Fitting a nanobody to a helical surface of a Clostridium DUF4351 protein

A surface that mixes oily and charged side chains poses a double problem: a binder must cover the nonpolar groups without stripping water from charges it cannot pair. The largely helical site studied here, on a DUF4351 domain-containing protein from Clostridium, is such a surface. The binder is a nanobody (VHH). All structures here are computed models, so read every effect on binding as a prediction rather than a measurement.

The target sequence: MTDLGKSLIQEGIEKGKAEGIEEGKAELLIKQLMKKFKKVPNEYKEKIKTLPKETIELIAIDIFELNSVEELERYF

The starting nanobody: EVQLVESGGGLVQTGDSLRLSCAASGSISGAKVMAWFRQAPGKQRELVARVLDDDSTAYADFAKVRFTISRDTAKQTVYLQMSSLRPEDTAVYYCAVVIRYELYWGQGTQVTVSS

Folding the sequences together gives this model.
Amino acid sequence: MTDLGKSLIQEGIEKGKAEGIEEGKAELLIKQLMKKFKKVPNEYKEKIKTLPKETIELIAIDIFELNSVEELERYF
Amino acid sequence: EVQLVESGGGLVQTGDSLRLSCAASGSISGAKVMAWFRQAPGKQRELVARVLDDDSTAYADFAKVRFTISRDTAKQTVYLQMSSLRPEDTAVYYCAVVIRYELYWGQGTQVTVSS
Repeated sequence: MTDLGKSLIQEGIEKGKAEGIEEGKAELLIKQLMKKFKKVPNEYKEKIKTLPKETIELIAIDIFELNSVEELERYF
Repeated sequence: EVQLVESGGGLVQTGDSLRLSCAASGSISGAKVMAWFRQAPGKQRELVARVLDDDSTAYADFAKVRFTISRDTAKQTVYLQMSSLRPEDTAVYYCAVVIRYELYWGQGTQVTVSS
């Protein structure tokens, strides 16, 4: 994780502090997926941003076991 | 519509085992992710475990050794087998399913573990 990556995570947390925690979690998940798969279609990024925080947690709990971004279709 | 009914909760002692069940009624065909969450008094709801339509599972760190999630597709039921229960496992346990960007929740079943 780069210093810029850490700074971006911190900004996400601050922006979402009150009731926006879901937005910060979604942004973190998207960055993790992009690191793993190098490309994440914009369609999937938009869908992730609409998910409840608990669904984002369901995706995140085992992200290293995902074999492709298409496996995310289970959550939509 | 979709209804989830949890059962199997109760008062048990430290070290006991307990099996929770979550039966779905209505249309959950196409639901590909089912999960258990729990909420202890004064705490946020937290993920315990989830199971996918290919039967792959994942667990929160506190649950990896002591809990097993499974499902019976024919009965539209998901289970949580809990062993070596501890007082800190005291919570309301909720079943959840993912359908079309939404999480659907059961009413919850209380698990209380006395020392």

Residues are numbered sequentially along each chain, without an antibody numbering scheme. Each trial makes one mutation in the parent, meaning the best design so far, and is compared with it.

Trial 1. V98R puts an arginine into the binder's CDR3, where the valine rests against target Y75. The variant's predicted grip on the target is far looser than before. No reliable bound arrangement emerges, so its contacts cannot be described. A long, charged side chain probably fits poorly where a small nonpolar one meets an aromatic ring. The starting design remains the parent.

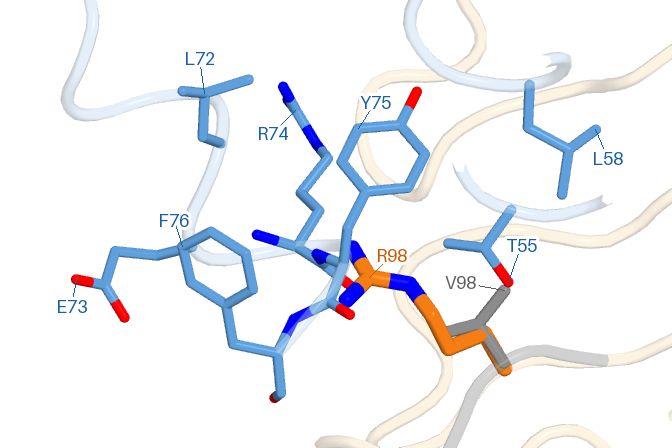
V98R laid onto the parent's pose near target L58, R74 and Y75, with the old side chain in gray, the new one in orange and target residues in blue. Each close-up shows one of several predicted models, with close polar atoms joined by dashes; the description keeps to bonds found in a majority of the models.

Trial 2. Y101M replaces a CDR3 tyrosine that lies against target K47, L51 and F76. According to the prediction, the variant binds the target better than the parent. Methionine touches the same residues, so the contacts alone do not explain the gain. Its flexible, nonpolar chain may settle among them more comfortably than a rigid ring bearing a hydroxyl. Y101M is carried forward.

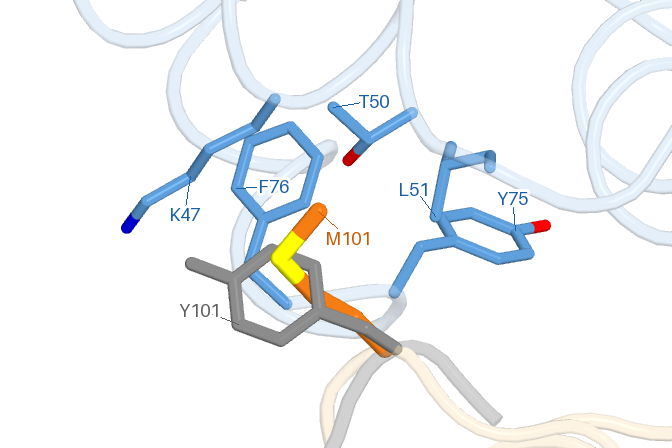
Y101M with target K47, T50, L51, Y75 and F76.

Trial 3. Consider R100K, at a CDR3 arginine that only grazes target F76. The mutation tends to leave predicted binding alone. The lysine brushes target Y75 and F76 and keeps the positive charge. With so little contact, the shape of the charged group seems unimportant, and the parent keeps R100.

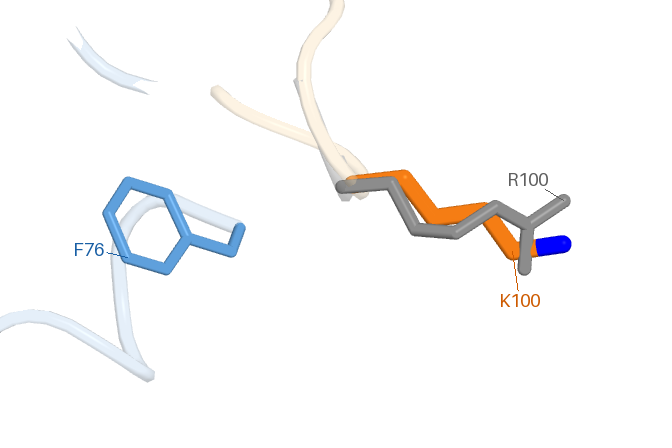
R100K with target F76.

Trial 4. V98P changes the CDR3 valine that lies against target Y75 to proline. Next to the parent, the variant is predicted to bind better. The proline sits against target L58, and contacts appear elsewhere: binder A35 with target L58, binder L47 with target E57, and binder A58 with target D62. Proline is compact and restricts the backbone, so it may shape the loop in a way that seats the whole face more closely. Taken with the arginine result, this suggests a preference for a small, uncharged side chain here. V98P joins Y101M in the parent.

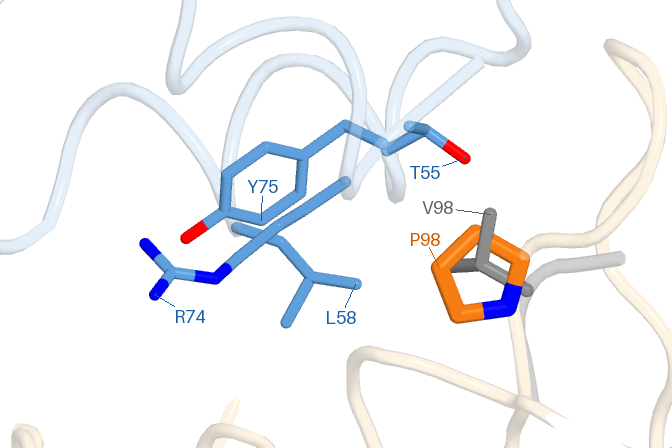
V98P with target T55, L58, R74 and Y75.

Trial 5. D53W exchanges a CDR2 aspartate, which forms a salt bridge with target R74, for tryptophan. As far as predicted binding goes, the mutation is strongly detrimental. The tryptophan finds no stable contact with the target. Neighboring binder D54 also loses its bridge to R74, while binder L47 and A58 part from target E57 and D62. The two aspartates probably hold the arginine together, and a bulky neutral ring cannot substitute for the missing charge. D53 stays.

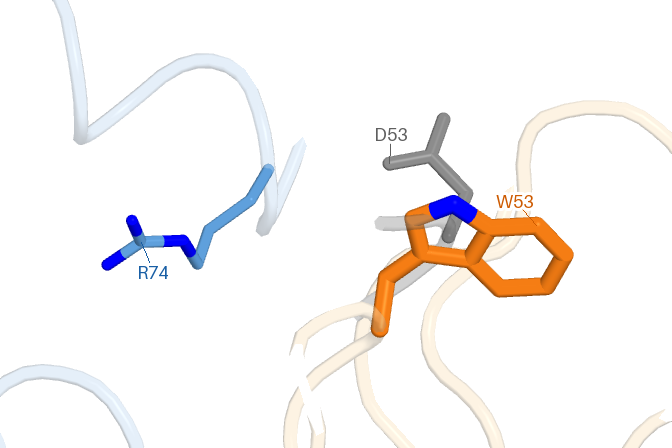
D53W with target R74.

Trial 6. I99L swaps a CDR3 isoleucine, in slight contact with target F76, for its isomer. The variant's modeled grip is no tighter or looser than before. Leucine meets F76 just as lightly, and binder P98 picks up a contact with target Y75 without a clear benefit. Moving the branch point of a side chain this peripheral apparently matters little. The parent keeps I99.

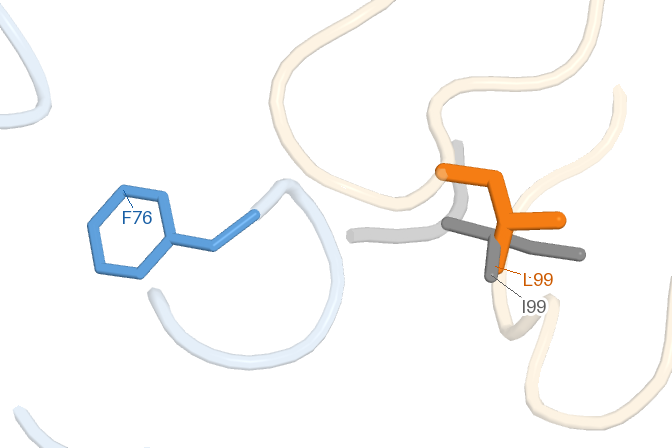
I99L with target F76.

Trial 7. Y59F removes the hydroxyl from a CDR2 tyrosine that just brushes target I61. According to the prediction, the variant binds no differently from the parent. Phenylalanine keeps the faint contact, suggesting that the hydroxyl contributes little. Binder L47 loses touch with target E57 at no evident cost. The mutation is not kept.

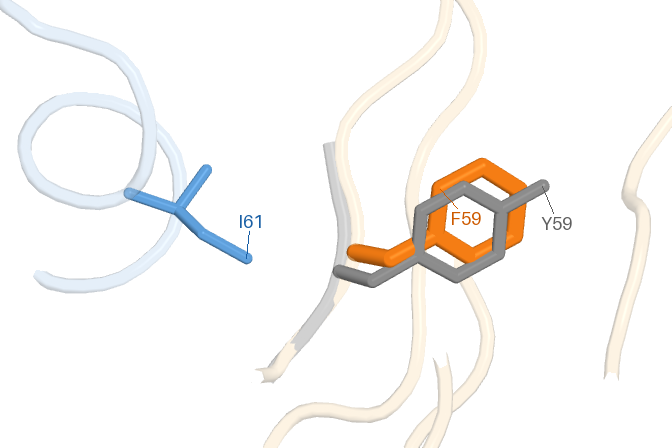
Y59F with target I61.

Trial 8. Consider A58K, which lengthens a CDR2 alanine lying against target I61 and D62 and gives it a charge. It tends to worsen binding in the model. The lysine does make a hydrogen bond to the backbone of target I61, and it lies along target E65 and forms a salt bridge with it. However, binder D54 loses its bridge to target R74, binder P98 leaves target L58, and binder L47 leaves target E57. Accommodating the longer chain may shift the nanobody, so that attractive local bonds cost more across the interface than they return. A58 stays.

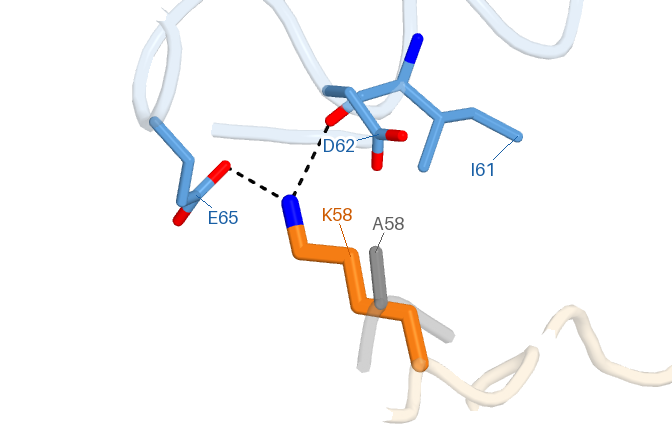
A58K with target I61, D62 and E65.

Trial 9. Y59T puts a small polar residue in place of the binder tyrosine at the edge of target I61. Next to the parent, the variant is expected to bind equally well. Threonine also skims I61, so the aromatic ring appears dispensable for binding. The parent is unchanged.

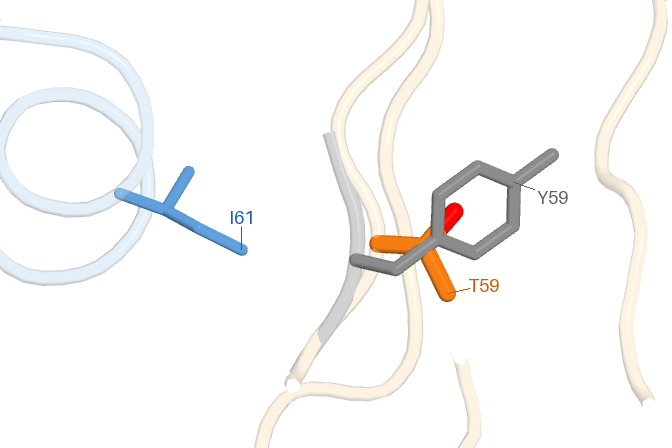
Y59T with target I61.

Trial 10. Y59M offers a flexible, nonpolar chain at the same binder position, where tyrosine has little contact with target I61. As far as computed binding goes, the mutation is neutral. Methionine reaches I61 only marginally. The substitution that helps at binder position 101 does nothing here, probably because there is little target surface to settle against. Y59 is retained.

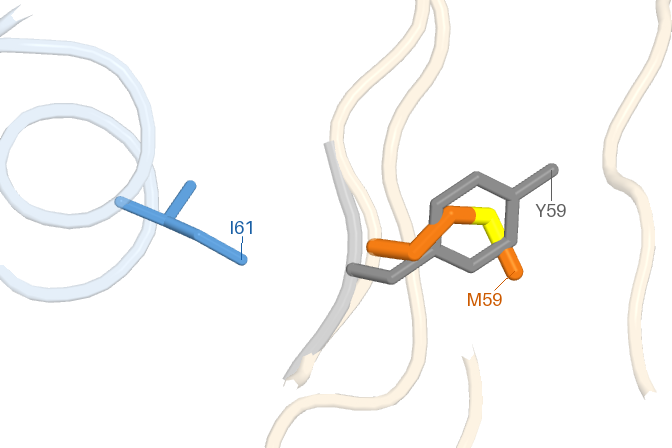
Y59M with target I61.

Trial 11. L103A shortens a CDR3 leucine that, in the current parent, rests against target P52 and E54. The variant's predicted grip is much looser than before. Alanine still touches P52 but no longer reaches E54. Farther away, binder L47 loses target E57, and binder A58 loses target I61 and D62. The leucine probably supplies nonpolar bulk that steadies the whole pose, a reminder that even a glutamate offers methylene groups to lean on. L103 stays.

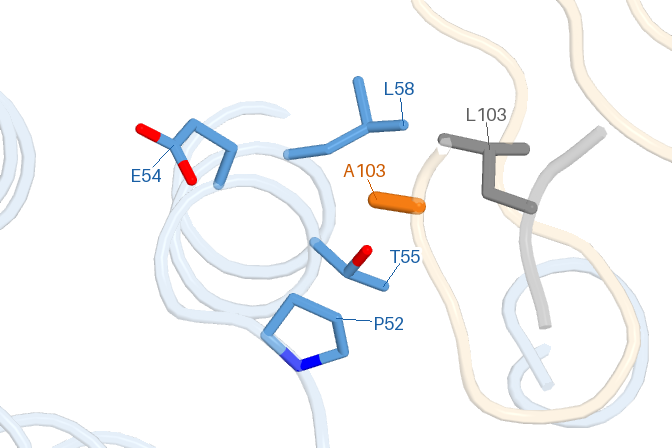
L103A with target P52, E54, T55 and L58.

Trial 12. Y59I places a branched aliphatic residue where the binder's tyrosine grazes target I61. The prediction has this variant binding no differently from the parent. Isoleucine makes the same slight contact. Two nonpolar side chains gain from each other only when they bury appreciable surface, which these apparently do not. The mutation is set aside.

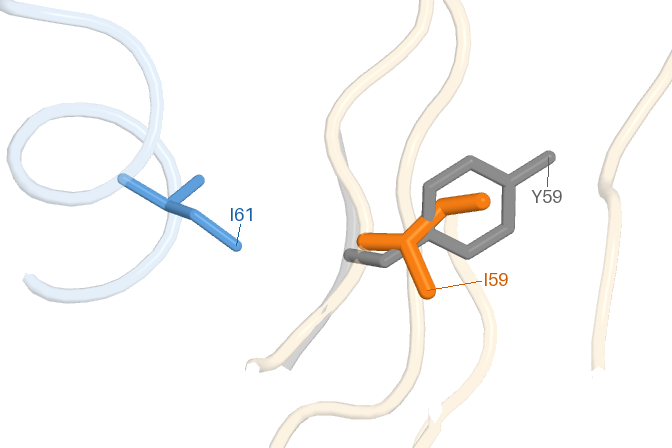
Y59I with target I61.

Trial 13. Consider R50K, at a CDR2 arginine that lies against target L58 and forms a salt bridge with target D62. This mutation tends to improve predicted binding. Lysine keeps both interactions, adds a contact with target I61, and makes hydrogen bonds to the backbone of target L58 and to target Y75. Binder L47 and A58 give up contacts with target E57 and I61, respectively. The compact ammonium group probably fits among these polar partners better than arginine's broad, flat guanidinium. Unlike the similar swap in trial 3, this one occurs where the side chain is closely engaged. R50K joins V98P and Y101M in the parent.

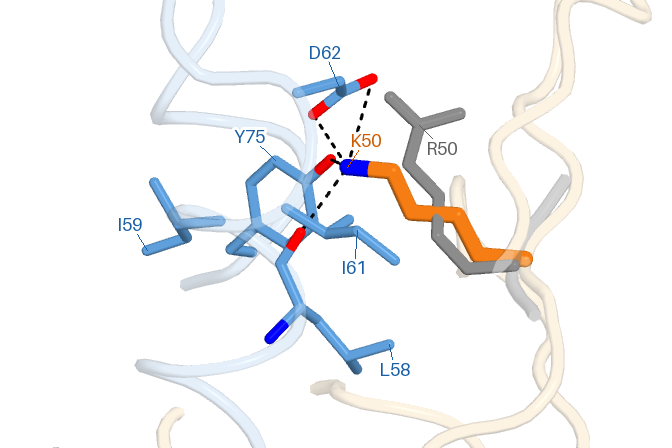
R50K with target L58, I59, I61, D62 and Y75.

Trial 14. I99V trims one carbon from the CDR3 isoleucine that lightly touches target F76. Next to the parent, the variant binds equally well in the model. Valine retains the light contact. As with leucine, the exact aliphatic shape seems to make little difference here, and I99 remains.

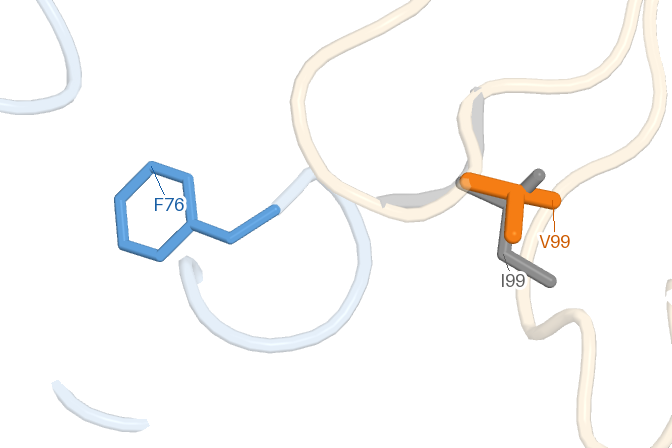
I99V with target F76.

Trial 15. L103T substitutes a shorter, polar side chain for the binder leucine against target P52 and E54. For predicted binding, the mutation is severely detrimental. Threonine forms a hydrogen bond with target T55 but loses both of the leucine's contacts. A new hydrogen bond largely replaces one to water, so it probably cannot repay the lost nonpolar packing. The parent keeps L103.

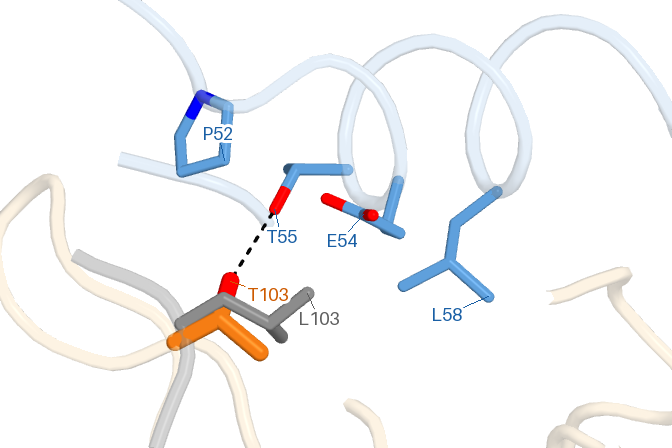
L103T with target P52, E54, T55 and L58.

Trial 16. L103Q introduces an amide of roughly leucine's size at the binder position that meets target P52 and E54. The variant's grip is predicted to be far looser than before. The model cannot place it on the target with confidence, so its contacts are unknown. Alanine is too small, and threonine and glutamine are polar, which suggests that this position needs both bulk and nonpolar character. L103 is retained.

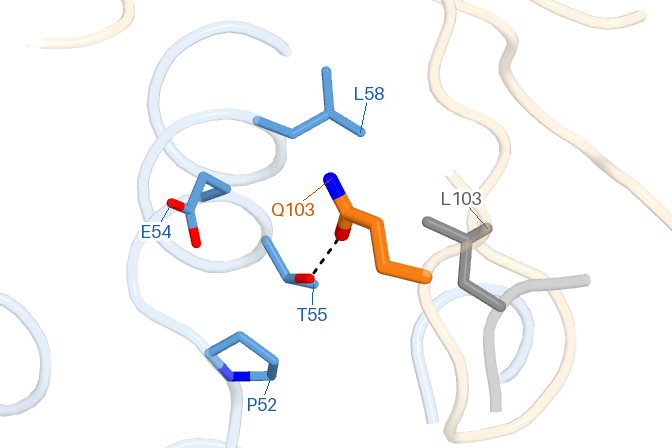
L103Q with target P52, E54, T55 and L58.

Trial 17. Y59N puts a small amide in place of the CDR2 tyrosine that skims target I61. According to the prediction, the variant binds about as well as the parent. Asparagine makes the same marginal contact. Aromatic, aliphatic and polar replacements all behave alike here, as expected of a position on the fringe of the interface. The parent is unchanged.

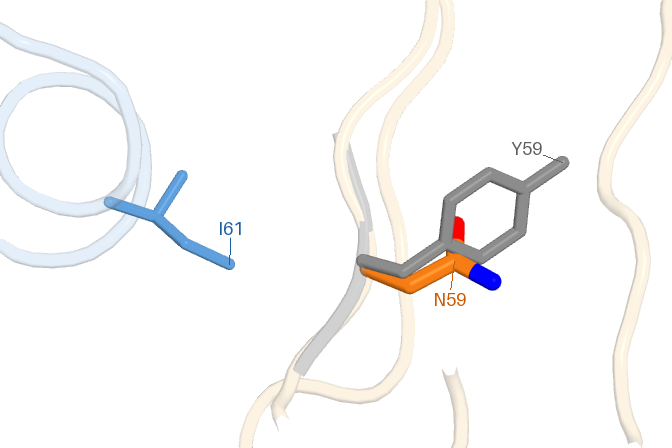
Y59N with target I61.

The best design overall carries R50K, V98P and Y101M. It is predicted to bind far better than the starting nanobody, and its interface is modeled with confidence.

The final sequence: EVQLVESGGGLVQTGDSLRLSCAASGSISGAKVMAWFRQAPGKQRELVAKVLDDDSTAYADFAKVRFTISRDTAKQTVYLQMSSLRPEDTAVYYCAVPIRMELYWGQGTQVTVSS

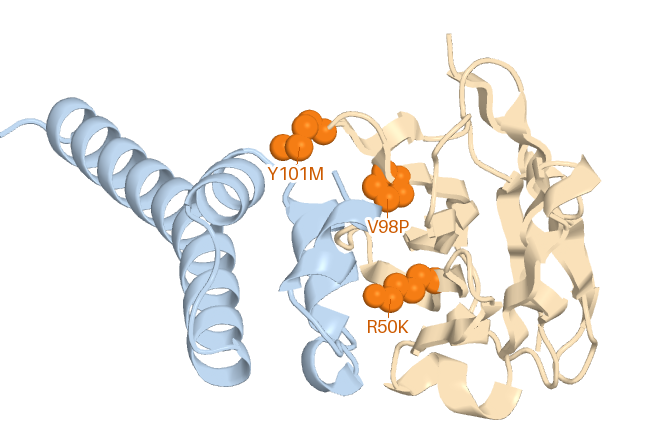
The whole final complex, with the target in pale blue, the binder in pale orange and the side chains that differ from the start as orange spheres.

What, then, does this target want? The predictions favor close nonpolar cover over target L58 and Y75, provided by a compact proline at binder position 98 together with binder V33, A35, F37 and L47, although those four are untested by mutation. They favor methionine over tyrosine at binder 101, against target K47, L51 and F76, and a bulky nonpolar leucine at binder 103, against target P52 and E54. Charges do best with well-placed partners: binder K50 pairs with target D62 while hydrogen bonding to target Y75 and the L58 backbone, and binder D53 and D54 pair with target R74.

The same predictions argue against arginine at binder 98, a small or polar residue at 103, a bulky neutral replacement for D53, and lysine in place of the small alanine at 58. Binder position 59 tolerates varied chemistry, and 99 and 100 accept the conservative changes tried, but none of them offers a predicted gain. Above all, the models favor a new bond only when the rest of the interface stays largely seated.